# Redesigning a minibinder against an SRPBCC family protein

The target was an SRPBCC family protein from Streptomycetaceae.

Target sequence: MRAVVNVHARPLPVPAARVGALLDTLGGPDDRLWAHRWWPPVWFDRPLSTGARGGHGPVRYTVSHYVPGRWVRLGFTGPRGFSGFCEFTVEPDGPGRTVLRNTLVLRPHGVSWTAWPLFFRPMHDAALEDALDRVESALTGRVARAPRWSGYVRLLRALCRPFAGRWNVRGFAVPPDGVHAMAAGEGRTR

Starting minibinder sequence: SAEDLVNTFFDGLKAIVVALADDVIAVNPGLTPAEKRETYRDQRRLLRLLRRLQRRVLRAVRR

The predicted pose of the binder on its target:
Amino acid sequence: MRAVVNVHARPLPVPAARVGALLDTLGGPDDRLWAHRWWPPVWFDRPLSTGARGGHGPVRYTVSHYVPGRWVRLGFTGPRGFSGFCEFTVEPDGPGRTVLRNTLVLRPHGVSWTAWPLFFRPMHDAALEDALDRVESALTGRVARAPRWSGYVRLLRALCRPFAGRWNVRGFAVPPDGVHAMAAGEGRTR
Amino acid sequence: SAEDLVNTFFDGLKAIVVALADDVIAVNPGLTPAEKRETYRDQRRLLRLLRRLQRRVLRAVRR
Repeated sequence: MRAVVNVHARPLPVPAARVGALLDTLGGPDDRLWAHRWWPPVWFDRPLSTGARGGHGPVRYTVSHYVPGRWVRLGFTGPRGFSGFCEFTVEPDGPGRTVLRNTLVLRPHGVSWTAWPLFFRPMHDAALEDALDRVESALTGRVARAPRWSGYVRLLRALCRPFAGRWNVRGFAVPPDGVHAMAAGEGRTR
Repeated sequence: SAEDLVNTFFDGLKAIVVALADDVIAVNPGLTPAEKRETYRDQRRLLRLLRRLQRRVLRAVRR
């Protein structure tokens, strides 16, 4: 059974505690890791903890492992045919140096063999680099904030645009805390 | 063939548009019937766009 391994990493000139503090905000009311200005927010049905269920856009997962400040592993529960995980790790790399890494391991089944390379990988790559850019900018103040999306990613985002606001989490017990960023145009409903 | 590659690519994009709309319905039980209809209307519009683009690309590779 073949697995896909996809890795994004960013060396950061700050101590691991600074990076870990951002990791612990994932999916929370003031998420400082995920680039939810540009991408559907990460949400969880409870504060970040092992067993929390969540997702972003069409992707669904459960937090299988959580070590505060160090590690969040999200075990896929959807879409259909996704088997594996996506994780963030905060890895000390000497005094005042840290690597923030995202590792995805996926064994696609059925249509997911086509959906991964055609849709999910390009979008994942773009979203992860935007998240790493956001973290680097917050910690150093020097990285440009403008995303660098390929023309193909721009096409895929356009195909998703009619659905992006409809991946909202109404009907869940705990609304996602990143909704305020996505809901900038949604103020009319409250 | 080039034609087969084009058809495979657009079949994949069409499947993605179908899956995106179906996922919106499945994960949001609070949608009204009108909101569900709007979601499927948007799906149909995107599928029509993809069919037009596919025909255009096929004409180009058949030259």

All structures and binding effects described here were computed, not measured.

1. The first round made the replacement A19->M in the binder's first helix, where the alanine had no lasting contact with the target. The A19->M variant was predicted to show stronger binding than the starting design. M19 lay against the target's F120, probably because its longer nonpolar side chain reached a surface that a methyl group could not. The replacement was kept, making this the best design so far.

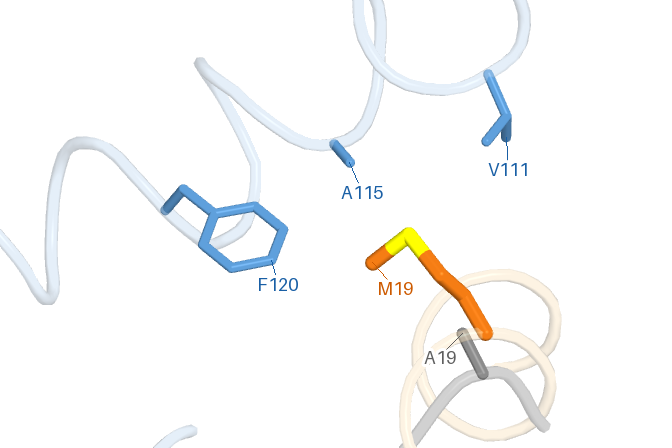
A19->M, with the old side chain in gray, the new one in orange and the target's V111, A115 and F120 in blue. Each close-up shows one of several predicted models, with close polar atoms joined by dashes; the description keeps to bonds found in a majority of the models.

2. L50->F changed a leucine in the binder's second helix that only grazed the target's L159. In this variant, the modelled interaction with the target was greatly weakened. No bound arrangement could be predicted reliably, so there were no new contacts to inspect. The leucine's faint contact did not explain so large a loss, although a rigid ring may have fitted poorly there. L50 stayed.

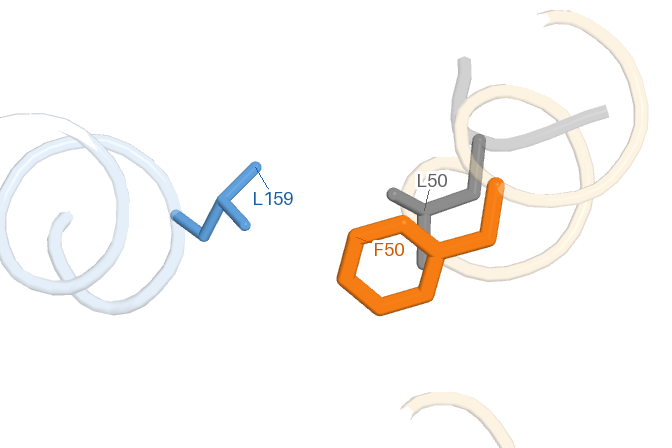
L50->F beside the target's L159.

3. Q43->F, also in the second helix, replaced a glutamine that brushed the target's F163. Versus the best design so far, Q43->F was predicted to bind far worse. The binder's placement became uncertain, and the cause was unclear. A bulky ring may have crowded the area around the target's F163, which other binder residues already covered. Q43 was retained.

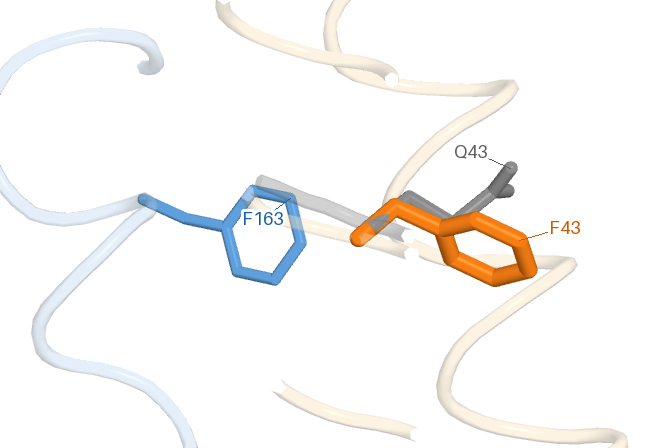
Q43->F with the target's F163.

4. D42->Y altered a second-helix aspartate that rested against the target's P162 and F163 and formed a salt bridge with its R166. Carrying D42->Y, the binder was expected to bind much worse than the best design so far. No dependable complex emerged. Tyrosine removed the negative charge that paired with the arginine and added a large ring, and either change could have been responsible. The aspartate stayed.

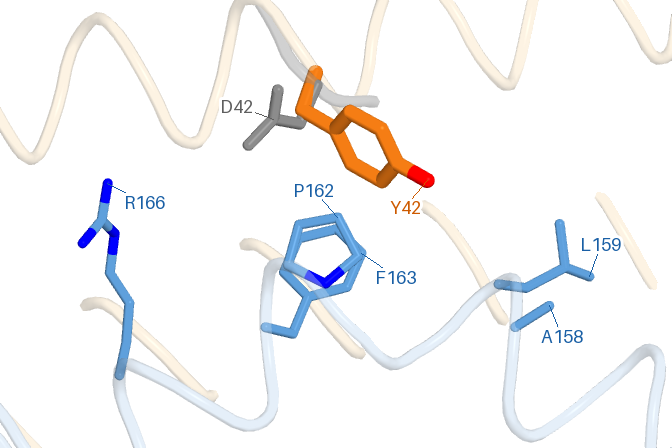
D42->Y among the target's A158, L159, P162, F163 and R166.

5. L20->G removed a first-helix side chain that touched the target's P58, F119, C160, F163 and W167. The L20->G variant was predicted to show far weaker binding than the best design so far. It could not be placed on the target with any certainty. Glycine presumably left this hydrophobic hollow empty, and its flexible backbone may also have loosened the helix. The replacement was dropped.

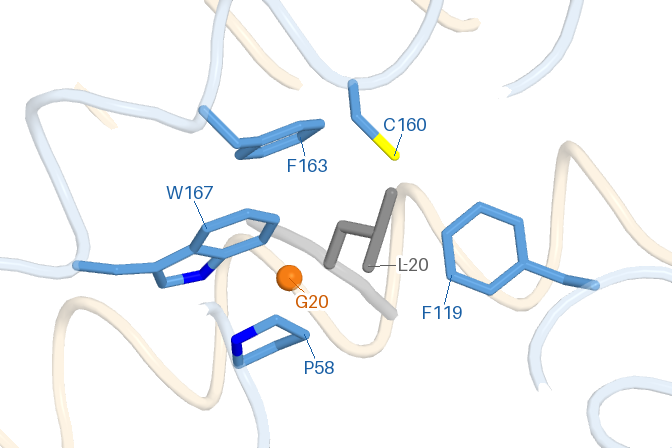
L20->G with the target's P58, F119, C160, F163 and W167.

6. M19->I replaced the binder's methionine that lay against the target's F120. In this variant, the computed interaction was weakened relative to the best design so far. I19 touched the target's V111 instead. Elsewhere, the binder's I16 gained contact with the target's A115, while the binder's L13 lost contact with the target's L118. Isoleucine branches right next to the backbone, which may have directed its bulk away from F120 and shifted the helix. M19 stayed.

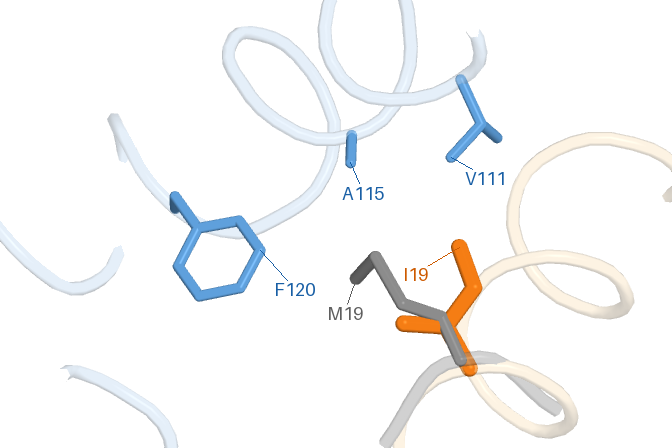
M19->I near the target's V111, A115 and F120.

7. T39->Q changed a second-helix threonine that sat against the target's F163. Versus the best design so far, T39->Q was expected to bind much worse, and it gave no trustworthy bound structure. The compact threonine, with its methyl group, may have suited the space beside the aromatic ring better than a long side chain ending in an amide. T39 was kept.

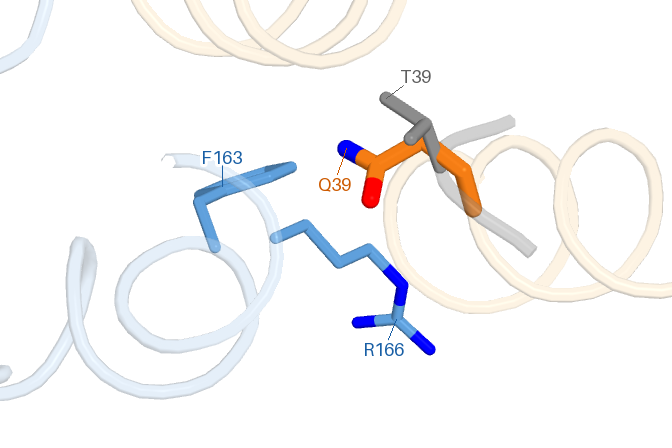
T39->Q beside the target's F163 and R166.

8. L20->N replaced the first-helix leucine that nestled among the target's P58, F119, C160, F163 and W167. Carrying L20->N, the binder was predicted to bind far worse than the best design so far. Its position on the target was unresolved. Asparagine is closer to leucine in size than glycine is, but its amide is costly to bury among nonpolar groups. Together, the two variants suggested that this position needed hydrophobic bulk, and L20 remained.

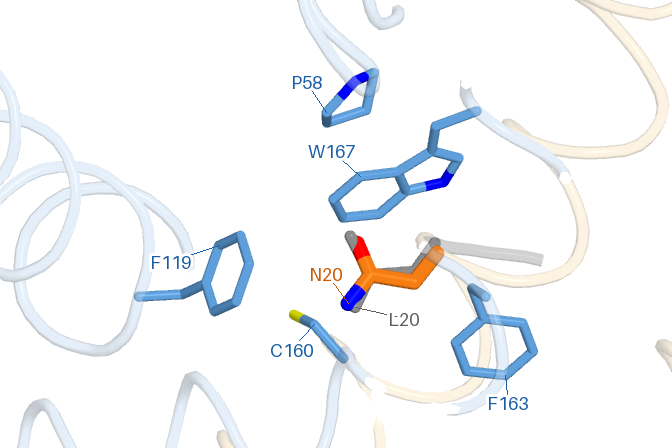
L20->N among the target's P58, F119, C160, F163 and W167.

9. M19->L put leucine in place of the first-helix methionine that contacted the target's F120. The M19->L variant was expected to show binding on par with the best design so far. L19 only skimmed F120, so close packing on that ring was probably not the whole benefit of methionine. Unlike isoleucine, both leucine and methionine extend nonpolar bulk without branching next to the backbone, and both suit helices well. With no gain, M19 was retained.

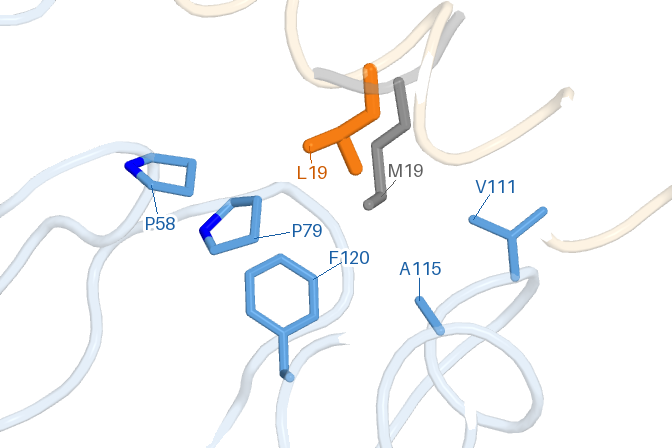
M19->L with the target's P58, P79, V111, A115 and F120.

10. E38->Q neutralized a second-helix glutamate that lay along the target's R166 and formed a salt bridge with it. In this variant, the modelled interaction was strengthened relative to the best design so far. Q38 still touched R166 without the salt bridge, and the binder's V17 gained contact with the target's L159. Because the binder's D42 already paired with that arginine, a second negative charge may have added little while being costly to shield from water. Q38 was carried forward alongside M19.

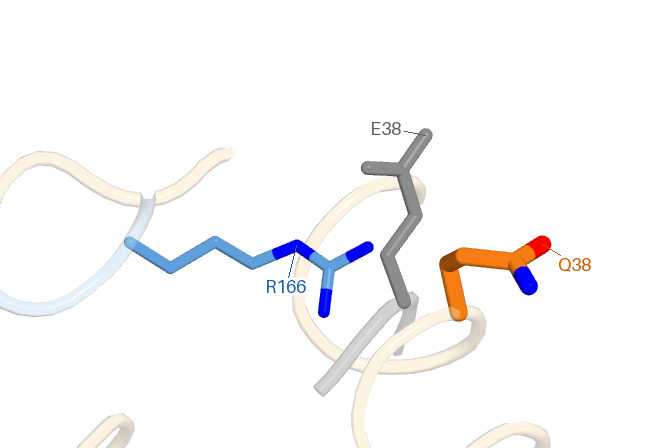
E38->Q next to the target's R166.

11. A21->S added a hydroxyl to a first-helix alanine that touched the target's F163. Versus the best design so far, A21->S was predicted to bind worse. S21 still touched F163, so no lost contact accounted for the result. A polar group was probably a poorer partner for the ring, and serine also favors helices less than alanine does. A21 stayed.

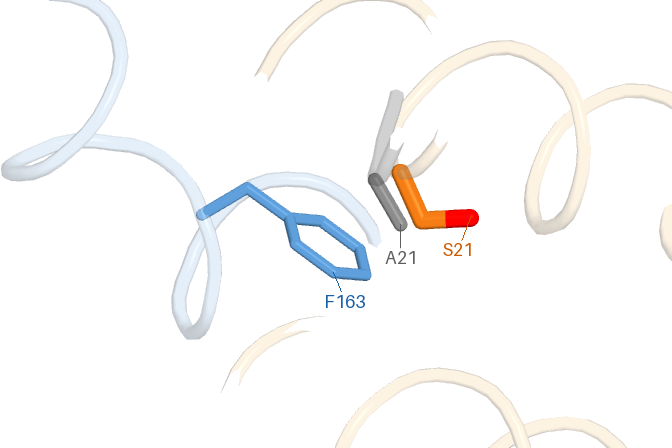
A21->S beside the target's F163.

12. L47->I changed a second-helix leucine that made no consistent contact with the target. Carrying L47->I, the binder was expected to bind about as well as the best design so far. I47 likewise stayed clear of the target, which probably explained why a change in branching mattered so little. The replacement was not adopted.

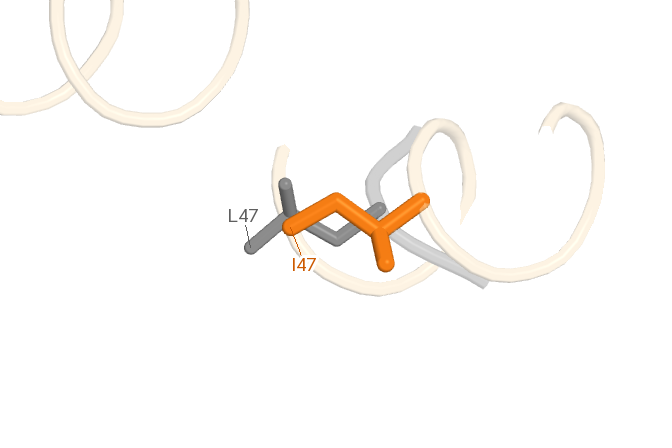
L47->I, with no target residue near enough to be drawn.

13. D42->E lengthened the binder's aspartate that touched the target's P162 and F163 and paired with its R166. The D42->E variant was predicted to show much weaker binding than the best design so far. E42 kept only the contact with P162, and the binder's T39 lost a hydrogen bond to the target's R166. Since the charge was unchanged, the extra methylene probably misplaced the carboxylate. Taken with the tyrosine result, this pointed to a need for a short acidic side chain, and D42 stayed.

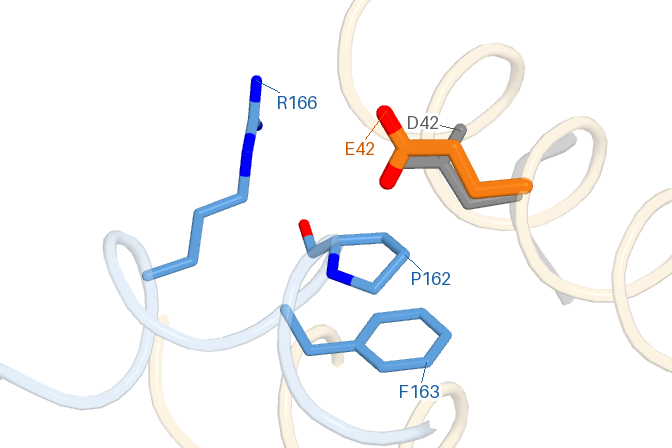
D42->E with the target's P162, F163 and R166.

14. F9->Y added a hydroxyl to a first-helix phenylalanine that rested on the target's Y152. In this variant, the predicted interaction was weakened compared with the best design so far. Y9 touched the target's L118 and Y152 and hydrogen-bonded to the latter. However, the binder's I16 lost contact with the target's L118, and the binder's D42 with the target's F163. Making the new bond may have shifted the binder at the expense of packing elsewhere. F9 was retained.

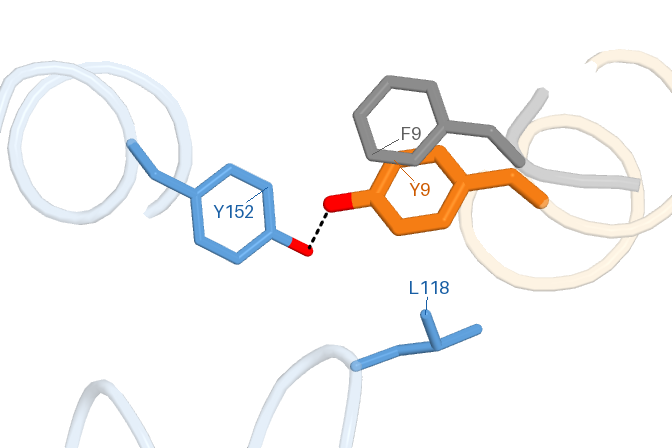
F9->Y near the target's L118 and Y152.

15. V24->L enlarged a first-helix valine that contacted the target's F163, R166 and W167. Versus the best design so far, V24->L was computed to bind about equally well. L24 kept the same partners. The binder's L13 gained contact with the target's L155, the binder's D23 moved from the target's P58 to P79, and the binder's N28 formed a hydrogen bond to the target's R60. The interface seemed to accommodate the larger side chain without net benefit, so V24 stayed.

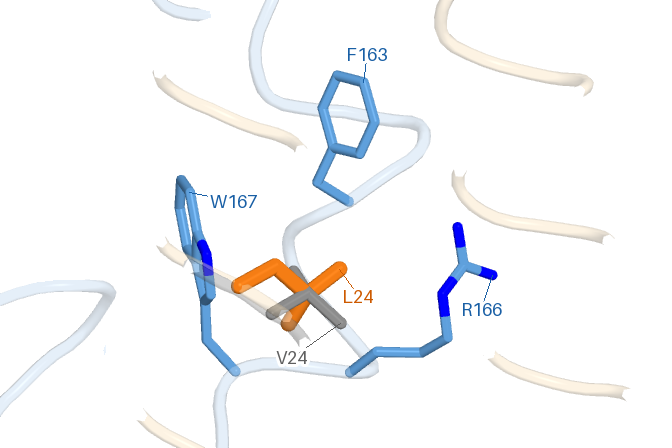
V24->L among the target's F163, R166 and W167.

16. V24->M replaced the same valine, set against the target's F163, R166 and W167, with an unbranched side chain. Carrying V24->M, the binder was predicted to bind far worse than the best design so far. M24 still reached R166 and W167 but no longer touched F163. The branched valine and leucine both kept that contact, suggesting that they filled this space in a way the slender, flexible methionine did not. The replacement was dropped.

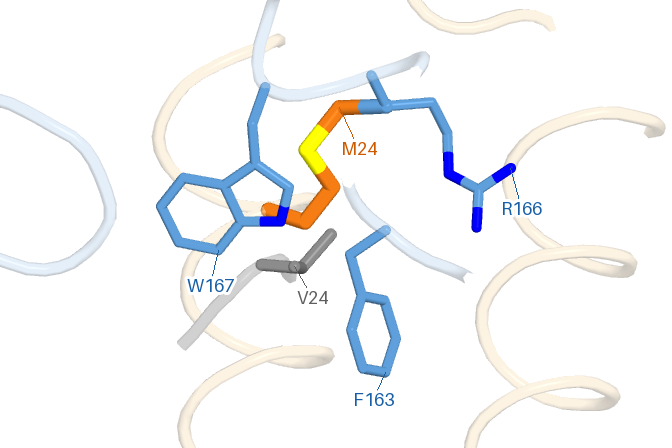
V24->M with the target's F163, R166 and W167.

17. D23->T changed a first-helix aspartate that, in the best design so far, touched the target's P58. The D23->T variant was expected to show stronger binding than that design. T23 kept the P58 contact and hydrogen-bonded to the target's W167, as the aspartate had in the starting design. The binder's L13 and L20 also gained contacts with the target's L155 and L159, respectively. Threonine probably suited this spot by offering a methyl group and a hydroxyl without bringing a charge against a nonpolar surface. It was kept.

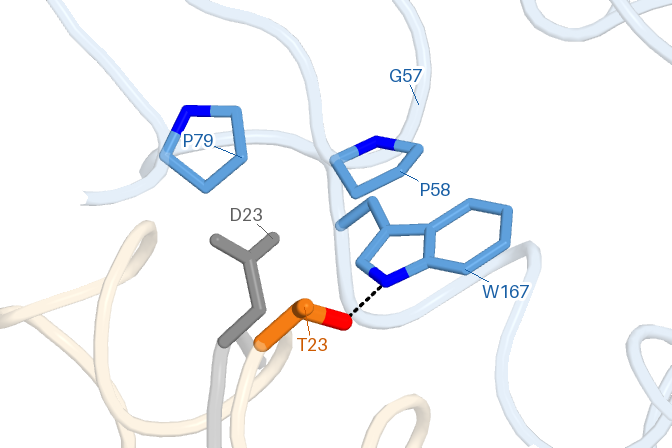
D23->T beside the target's G57, P58, P79 and W167.

The best design overall combined A19->M, E38->Q and D23->T. It was predicted to bind far better than the starting design, and its interface was modelled with confidence.

Final sequence: SAEDLVNTFFDGLKAIVVMLADTVIAVNPGLTPAEKRQTYRDQRRLLRLLRRLQRRVLRAVRR

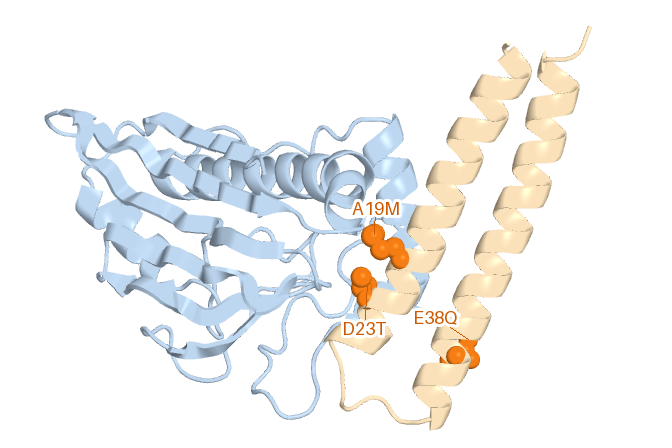
The whole final complex, with the target in pale blue, the binder in pale orange and the side chains changed by A19->M, D23->T and E38->Q as orange spheres.

For this target, the predictions favored a binder that covered the hydrophobic surface around the target's F119, L159, F163 and W167 with closely fitting side chains. The binder's L20 supplied nonpolar bulk at the center. Around the target's F163, the preferred binder residues were a small nonpolar alanine at 21, a branched valine or leucine at 24 and a compact threonine at 39. Methionine or leucine suited binder position 19, near the target's F120, and phenylalanine suited position 9, against the target's Y152. The binder's L13, I16, V17 and L46 extended this packing, though none was varied.

Among the binder's polar positions, the predictions favored aspartate at 42 to pair with the target's R166, neutral glutamine nearby at 38, and threonine at 23 to bond with the target's W167. In the final model, the binder's V27, N28, G30 and E35 added polar links to the region formed by the target's R60, R166, N168 and R170, but their importance went untested.

The predictions disfavored stripping away the side chain at binder position 20 or making it polar, lengthening those at 39 or 42, and placing phenylalanine at 43 or 50. They also argued against methionine at 24, isoleucine at 19 and an added hydroxyl at 9 or 21.